# Changing a minibinder against a putative peptidase M22 glycoprotease

The target is a putative peptidase M22 glycoprotease from Spirochaetota, possibly a single domain of it.

Target sequence: MIVLSIDTSCPTLKIGVCRERLLASSILEPPVTHAETIVPAMERVLQSAGIGKKEIELLAVAGGPGSFTGLRIGIATAKGISLGLGVPMVLVPTLDVYGMVWRDLHGIVVPVLDARKHRIYCALYHRGEKIGRWMDIELTDIIAKLQAEEEVHFVGPDADFAETTCLERPGWTIHSPEPEKEIEALAMLGAGIYKEKGPAEDSAGPMYLREPEIGEPLAR

Starting binder sequence: SDEELDKLFENDPEFKKRVLLITSQVRSFLLDGGVLSEEVKNLDDEEAWRKLVREVIKKFYYPGFRR

Predicted complex (target, then binder):
Amino acid sequence: MIVLSIDTSCPTLKIGVCRERLLASSILEPPVTHAETIVPAMERVLQSAGIGKKEIELLAVAGGPGSFTGLRIGIATAKGISLGLGVPMVLVPTLDVYGMVWRDLHGIVVPVLDARKHRIYCALYHRGEKIGRWMDIELTDIIAKLQAEEEVHFVGPDADFAETTCLERPGWTIHSPEPEKEIEALAMLGAGIYKEKGPAEDSAGPMYLREPEIGEPLAR
Amino acid sequence: SDEELDKLFENDPEFKKRVLLITSQVRSFLLDGGVLSEEVKNLDDEEAWRKLVREVIKKFYYPGFRR
Repeated sequence: MIVLSIDTSCPTLKIGVCRERLLASSILEPPVTHAETIVPAMERVLQSAGIGKKEIELLAVAGGPGSFTGLRIGIATAKGISLGLGVPMVLVPTLDVYGMVWRDLHGIVVPVLDARKHRIYCALYHRGEKIGRWMDIELTDIIAKLQAEEEVHFVGPDADFAETTCLERPGWTIHSPEPEKEIEALAMLGAGIYKEKGPAEDSAGPMYLREPEIGEPLAR
Repeated sequence: SDEELDKLFENDPEFKKRVLLITSQVRSFLLDGGVLSEEVKNLDDEEAWRKLVREVIKKFYYPGFRR
């Protein structure tokens, strides 16, 4: 199955094309304007892999949590392409991507995304399986929750928020980003979701973890 | 509603700019070597683009999301 994967959930733009494995990717670091770059990056990725637009069988898109504006751009672009080409699309929980990439580590894997206002989006994974729910929480509260754990791995774009704690705690580690593995994992998780549940519903949109204020995005 | 979306499209210059940019780039992507799906294949070019624009607008505002 040829899968085009699109992650606009964080400031780094990640695009990949996979056929069981990553064939090509485009990783664009900040400063980048997702709205201006996402389609050109997709074209470059397809050209680099030698994959025609008609050969795409699935769009796998990061569905959140993450950047509200970024997620909307990626999902809207993917929906336009899905409708134009007649290709199904799926939304993949953003944090599950990091849980998959780091699934072989012992202990607890904690993907960390900046949720602004001194909070993070995170979840707990063990051997690739999510423990509990996705969270919008203060870093200090998740550190306290994990205080008894001997081995903890902070991953994801904002894992460095935990740097001070990890310096003082044996067995607690920060891991550097692996964007090619991340965009490959997004494609693989997307293919699995599609095989189990079929395409995303037309009404599907970004995952929200907080409630919006008047005139602001839905969150919490 | 479609009416609320039309008003927001016309009354928010930054929203309109983003939607038109995304729609224009998707159109360019599809026309350069792609075959349109059955949902848009039988529409004339203007009807096809209006459908794509409306789907882009829906994704910016679902579910009840505002900016």

All structures and binding effects described here come from computation, and none has been measured.

## L36S

For binding to the target, L36S is predicted to be detrimental. In the starting design, our first baseline, the binder's loop residue Leu36 only grazes the target's Gly84. With serine, the binder can no longer be placed reliably. So small a contact hardly explains this, though leucine may help hold the loop in shape. The change is dropped.

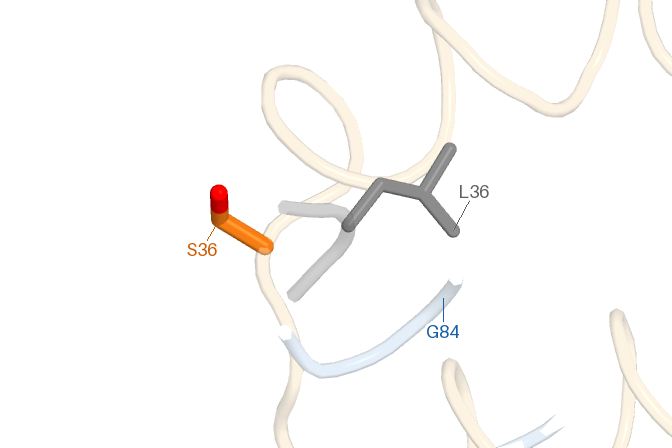
L36S is laid onto the earlier design's pose near the target's Gly84, with the old side chain gray, the new one orange and target residues blue. Only one of the repeated predictions is pictured each time, with dashes for its possible hydrogen bonds; the text counts only contacts that most of the models share.

## F29Y + V35Q + P63R

In the F29Y + V35Q + P63R variant, the modelled interaction with the target is weakened. Phe29, on the binder's second helix, sits in a largely hydrophobic pocket formed by the target's Val39, Met42, Glu43, Leu46, Lys53 and Ile81. In the binder's loops, Val35 rests against the target's Lys54, and Pro63 against its Tyr208.

All three replacements add polarity, and no dependable pose emerges. The blame cannot be divided from this variant alone, and the baseline stays.

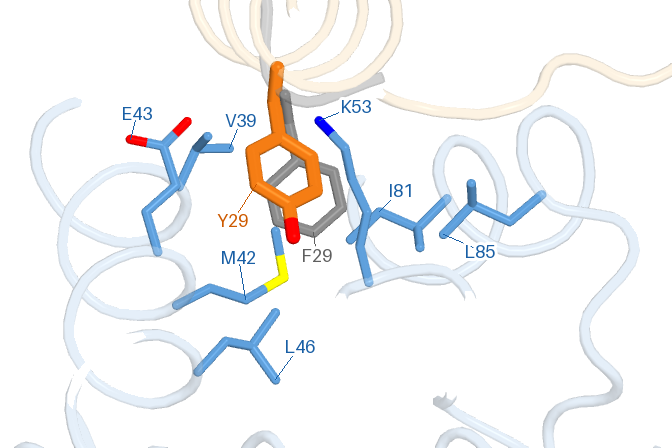
F29Y is shown with the target's Val39, Met42, Glu43, Leu46, Lys53, Ile81 and Leu85.

## I22Y

The computed verdict on I22Y is reduced binding. Ile22, also on the binder's second helix, lies against the target's Ile73 and Thr77. With tyrosine, the binder's position becomes uncertain. A long ring with a polar tip may fit poorly where a compact aliphatic side chain meets a target helix, and Ile22 stays.

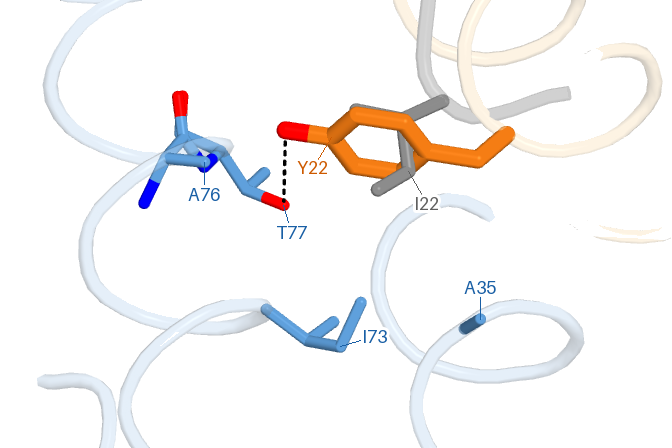
I22Y is shown with the target's Ala35, Ile73, Ala76 and Thr77.

## E39F

Relative to the baseline, predicted binding persists essentially unchanged with E39F. The binder's loop residue Glu39 just brushes the target's Leu83, whereas phenylalanine makes fuller contact with it. An aromatic ring is a reasonable partner for leucine, but an added hydrophobic contact need not pay off. The change is not adopted.

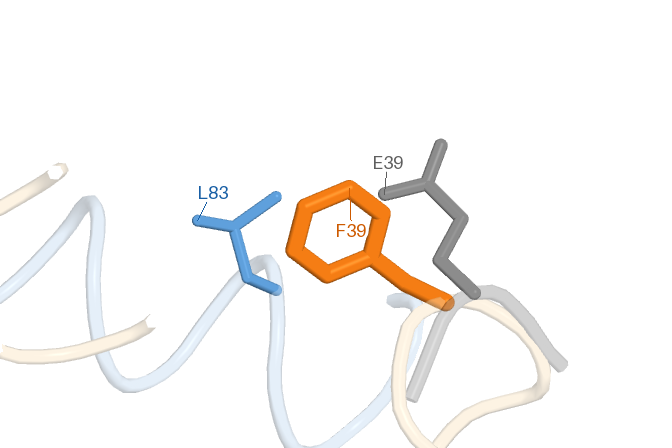
E39F is shown beside the target's Leu83.

## Q25L + F29I + R67W

For Q25L + F29I + R67W, the computed call is worse. Gln25, on the binder's second helix, hydrogen-bonds to the backbone of the target's Glu36 and lies against Glu36 and Val39. A leucine side chain cannot form that bond. Isoleucine offers the pocket around binder position 29 a smaller, branched shape, while the binder's terminal Arg67 has no consistent contact to lose.

The variant finds no reliable pose. The first two changes are plausible causes, but neither is isolated, and all three are dropped.

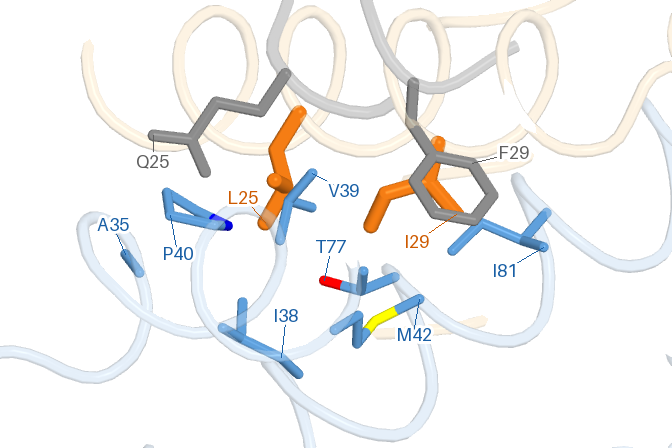
F29I and Q25L are laid onto the earlier design's pose, near target residues including Ala35, Val39, Met42 and Ile81.

## Q25L + F29H

For binding to the target, Q25L + F29H is expected to be detrimental. The binder again gives up the hydrogen-bonding side chain of Gln25. Histidine keeps a ring at position 29, but a smaller, more polar one that probably suits the target's Val39, Met42 and Ile81 less well. The pose is again unresolved, either change could be responsible, and the baseline stays.

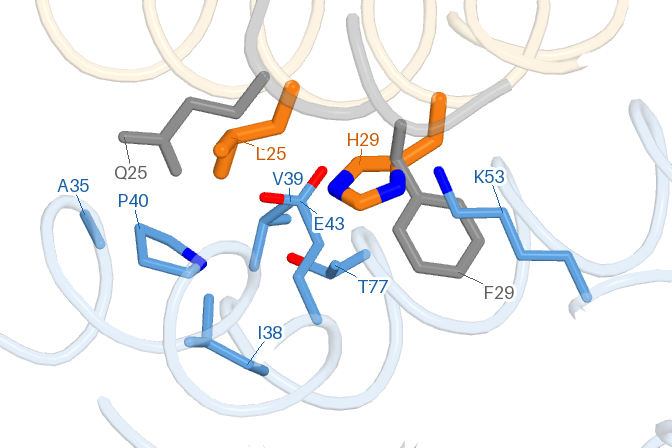
F29H and Q25L are laid onto the earlier design's pose, near target residues including Val39, Pro40, Glu43 and Lys53.

## F29Y

In the F29Y variant, the predicted interaction with the target is weakened. Here the binder gains only a hydroxyl group, yet that is enough to leave it without a trustworthy pose. The target pocket around Met42, Leu46 and Ile81 may offer no good partner for a buried hydroxyl. This change could account for the earlier result with V35Q and P63R, although it does not show that those two are harmless. Phe29 stays.

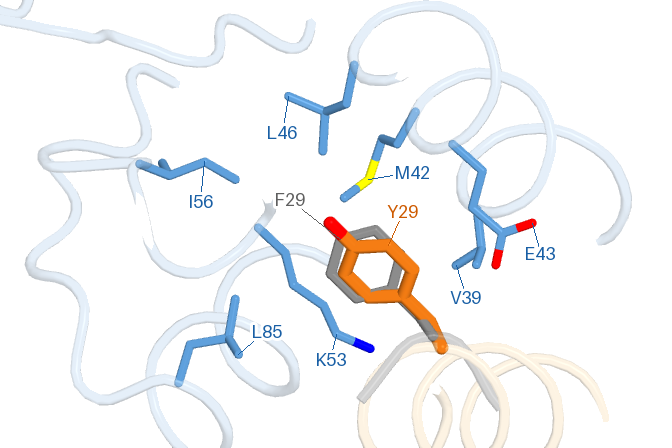
F29Y is shown with the target's Val39, Met42, Glu43, Leu46, Lys53, Ile56 and Leu85.

## R18K

The verdict on R18K is improved binding in the model. At this position on the binder's second helix, arginine and lysine both make only glancing contact with the target's Thr69. The positive charge is retained on a slimmer side chain, but the contacts do not explain the gain. R18K enters the baseline.

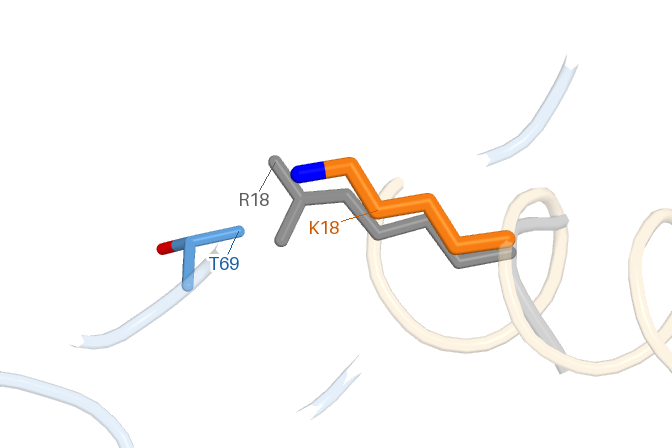
R18K is shown beside the target's Thr69.

## F29D

Relative to the new baseline, predicted binding deteriorates sharply with F29D. The binder trades its pocket-filling ring for a short, negatively charged side chain, and no credible pose remains. Aspartate would probably leave much of the pocket empty while placing a charge among hydrophobic residues and near the target's Glu43. The change is rejected.

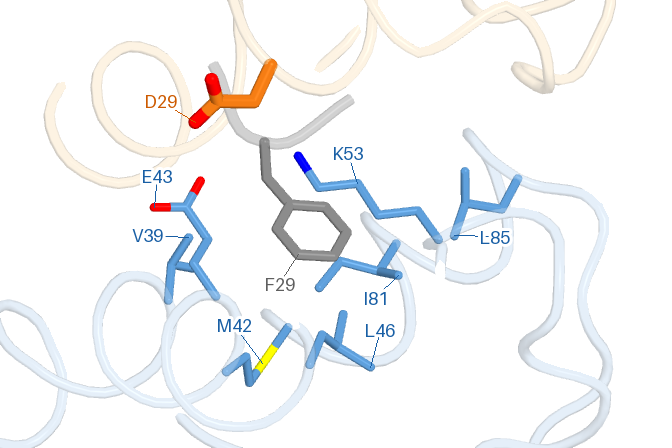
F29D is laid onto the earlier design's pose, among target residues including Val39, Met42, Glu43, Leu46 and Ile81.

## F60L

For F60L, the predicted call is better. Phe60, on the binder's third helix, contacts the target's Arg72, Ile73 and Ala76. Leucine keeps Arg72 and Ile73, and the pose shifts. The binder's Tyr62 now reaches the target's Phe68 and Arg72, and its Gln25 gains contact with the target's Glu36.

A smaller side chain that is still hydrophobic may let the surrounding residues settle more closely against the target. F60L is carried forward.

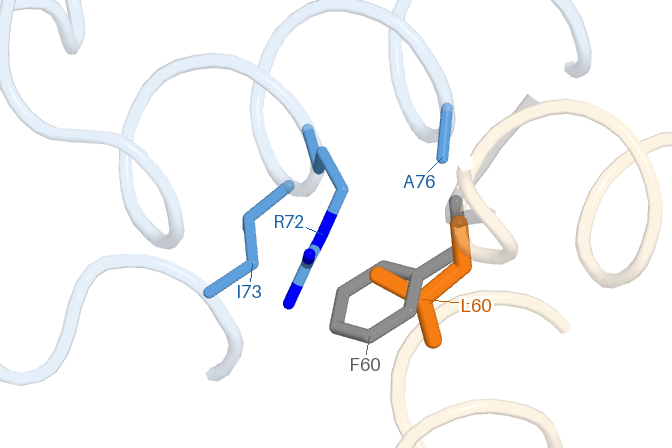
F60L is shown with the target's Arg72, Ile73 and Ala76.

## E55K

For binding to the target, E55K is computed to be detrimental. Glu55, on the binder's third helix, lies against the target's Lys79 and Leu83. Lysine keeps only Leu83, although the binder's Ile22 picks up the target's Ala35.

The charge reversal puts another positive group near the target's Lys79 and one helical turn from the binder's own Lys59. Repulsion within this cluster is a plausible cause, and the baseline stays.

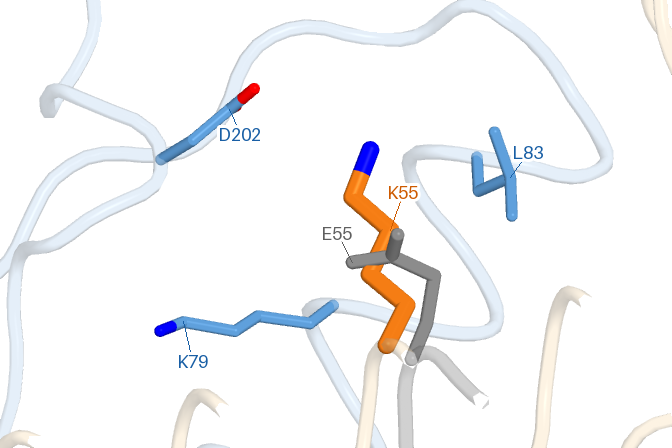
E55K is shown with the target's Lys79, Leu83 and Asp202.

## E55K + K59A

In the E55K + K59A variant, the modelled interaction with the target is strengthened. The binder's Lys59 contacts the target's Ile75, Ala76 and Lys79 and hydrogen-bonds to the backbone of Asp202 and Ala204. Alanine retains only Ala76. The binder's Lys55, however, now contacts both Lys79 and Leu83 on the target and forms a salt bridge with Asp202. Elsewhere, the binder's Ile22 gains the target's Ala76, while Gln25 loses some contact with the target's Glu36.

Since E55K alone is unfavorable, K59A makes the difference in this pairing, perhaps by clearing space and positive charge so that Lys55 can reach the target's Asp202. K59A is not tested by itself. Both changes join the baseline.

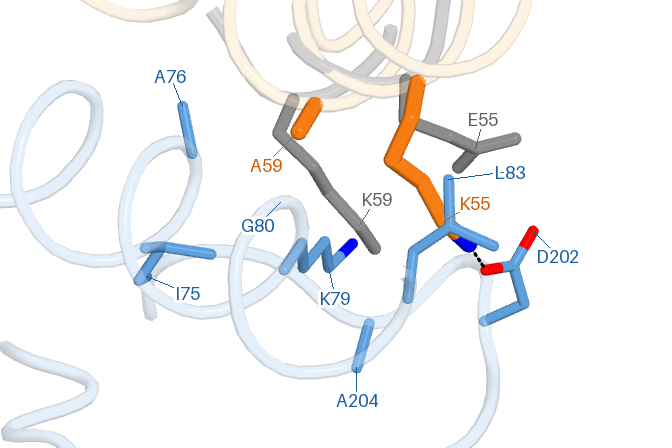
K59A and E55K are shown with target residues including Ala76, Lys79, Leu83 and Asp202.

## F29W + L60S

The predicted verdict on F29W + L60S is greatly reduced binding. The binder's Trp29 keeps the pocket contacts of phenylalanine and adds the target's Leu85. Leu60 contacts the target's Arg72, Ile73 and Ala76 in the current baseline, whereas serine only skims Arg72 and Tyr208.

The pose shifts. The binder's Phe15, Lys18 and Ile22 gain contacts, but its Val26 leaves the target's Thr77, its Lys55 leaves Lys79, and its Asp32 loses a salt bridge to the target's Lys53. An oversized ring, a lost hydrophobic contact or both could be responsible. Neither change is kept.

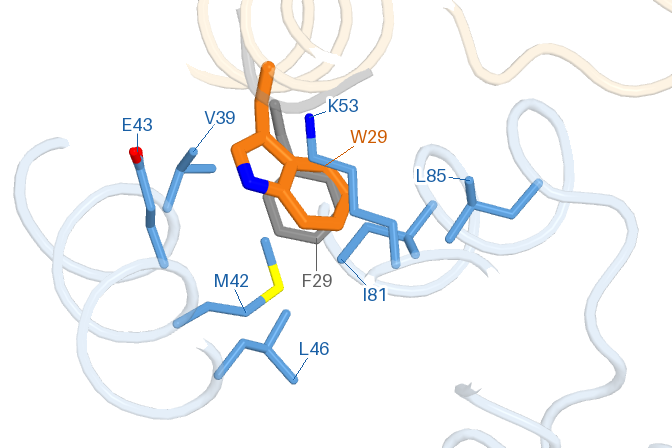
F29W is shown with the target's Val39, Met42, Glu43, Leu46, Lys53, Ile81 and Leu85.

## D44S

With D44S, computed binding remains about level with the baseline. Neither aspartate nor serine at this binder loop position makes lasting contact with the target, which fits the neutral result. The binder's Ser37 gains contact with the target's Leu85, to no evident benefit, and Asp44 stays.

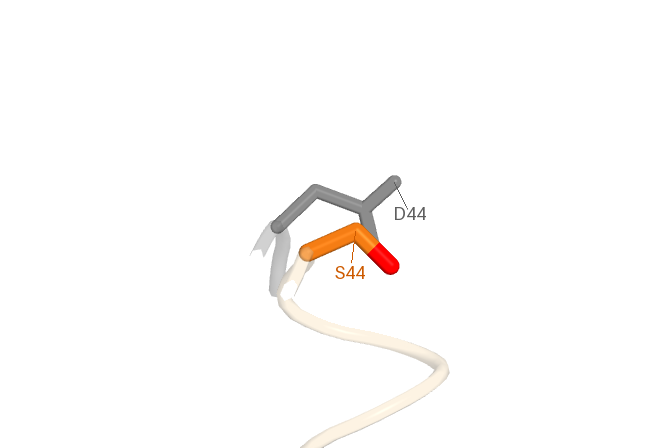
D44S is shown with no target residue close enough to be drawn.

## L36H + Y62K

For L36H + Y62K, the modelled call is worse. Where the binder's Leu36 only grazes the target's Gly84, His36 forms a backbone-to-backbone hydrogen bond with it and contacts Leu85. In the binder's final loop, Tyr62 rests against the target's Arg72, and Lys62 touches both Arg72 and Phe68. The binder's Lys51 loses contact with the target's Leu83.

The new contacts do not bring a better result. Lysine beside arginine may be electrostatically costly, or histidine may disturb the binder's loop, but the effects cannot be separated. The baseline stays.

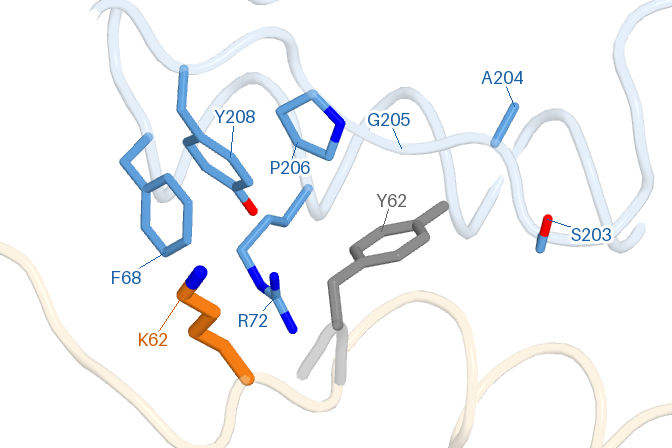
Y62K is shown with target residues including Phe68, Arg72, Pro206 and Tyr208.

## L21V + F65Y

For binding to the target, L21V + F65Y is predicted to be neutral. Leu21, on the binder's second helix, touches the target's Ala35 and Glu36, while the shorter valine reaches only Ala35. Near the binder's C-terminus, Phe65 contacts the target's Phe68, but tyrosine holds no stable contact.

The binder's Gln25 regains contact with the target's Glu36, which may offset these losses, or the lost contacts may matter little. The pair is not adopted.

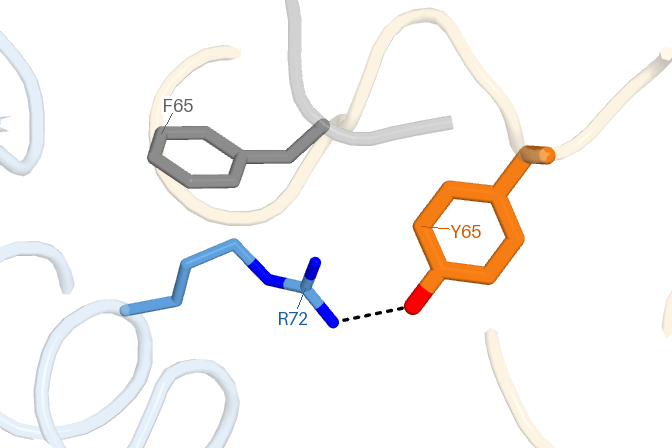
F65Y is shown near the target's Arg72, with the old binder laid onto the new pose.

## K16R + L30V + R50E

In the K16R + L30V + R50E variant, the computed interaction with the target is strengthened. Only position 30, on the binder's second helix, touches the target consistently, and valine keeps leucine's contacts with the target's Gly84 and Leu85. The binder's Ser37 also gains contact with that Leu85.

The shorter side chain may allow a closer fit. Alternatively, K16R on the second helix or the charge reversal R50E on the third may act indirectly. No single change can be credited, and all three enter the baseline.

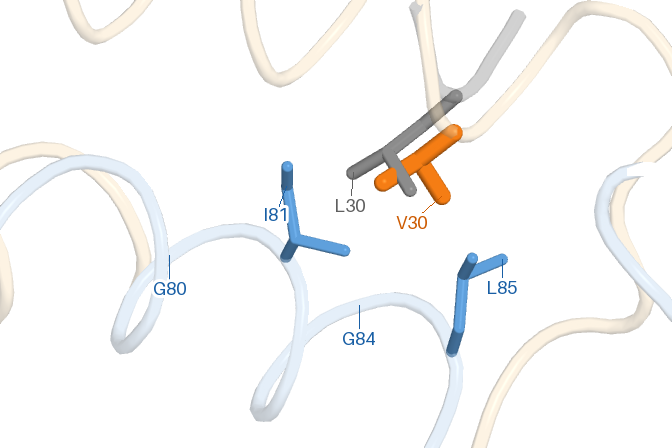
L30V is shown with the target's Gly80, Ile81, Gly84 and Leu85.

## Y62I

The verdict on Y62I is essentially unchanged binding in the model. The binder's Tyr62 now contacts the target's Arg72, Gly205 and Pro206, while isoleucine keeps only Arg72. The tyrosine ring and its reach toward the target's loop therefore seem dispensable. With no clear gain, the baseline stays.

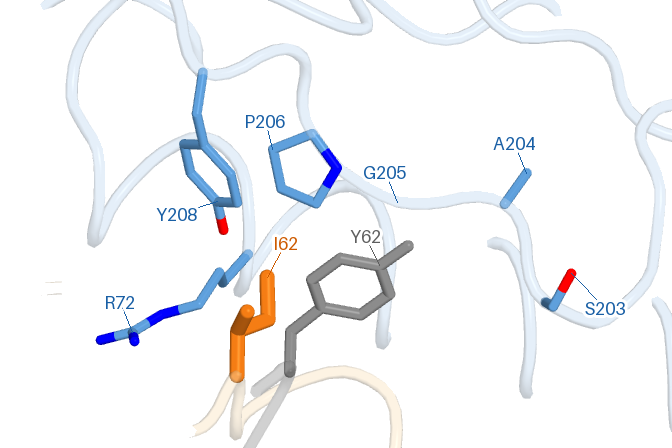
Y62I is shown with target residues including Arg72, Gly205, Pro206 and Tyr208.

## The final design and what the target favors

The best design carries K16R + R18K + L30V + R50E + E55K + K59A + F60L. Its predicted binding is far better than that of the starting design, and its interface is modelled with confidence.

Final binder sequence: SDEELDKLFENDPEFRKKVLLITSQVRSFVLDGGVLSEEVKNLDDEEAWEKLVRKVIKALYYPGFRR

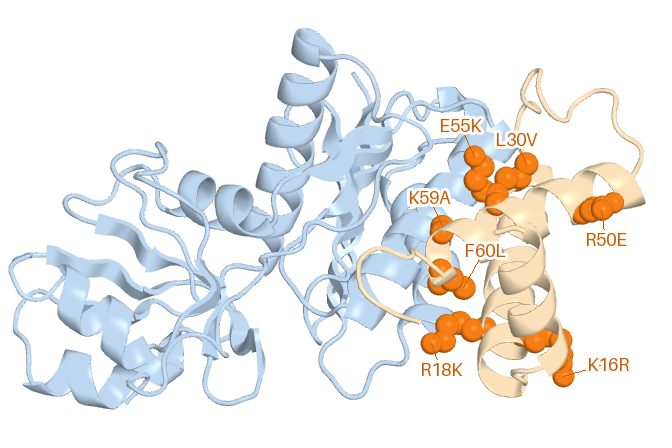
The final complex shows the target in pale blue and the binder in pale orange, with side chains that differ from the start as orange spheres.

On the binder's second helix, the predictions favor phenylalanine at position 29, filling the target pocket around Val39, Met42, Leu46 and Ile81. Every variant that replaces it fares worse, though only tyrosine and aspartate are tested alone. Compact hydrophobic side chains at binder positions 22, 26 and 30 cover the target helix running from Ile73 to Leu85. Lysine is preferred to arginine at binder position 18, which touches the target's Ile73 in the final model.

Polar contacts flank this core. The binder's Gln25 hydrogen-bonds to the backbone of the target's Glu36, its Asp32 pairs with the target's Lys53, and its Ser37 bonds to the target's backbone at Leu83 and Gly84. None of these binder residues is changed in isolation, so their individual importance remains an inference.

On the third helix, the predictions favor leucine over phenylalanine at position 60, against the target's Arg72, Ile73 and Ala76. They also favor Lys55 together with Ala59, a pairing that allows a salt bridge to the target's Asp202. Binder positions 39, 44 and 62 tolerate phenylalanine, serine and isoleucine, respectively, without clear benefit.

The predictions argue against a hydroxyl or negative charge at binder position 29, tyrosine at 22, serine at 36, and lysines at both 55 and 59. Overall, they favor well-fitted hydrophobic side chains and uncrowded charges over simply adding bulk or contacts.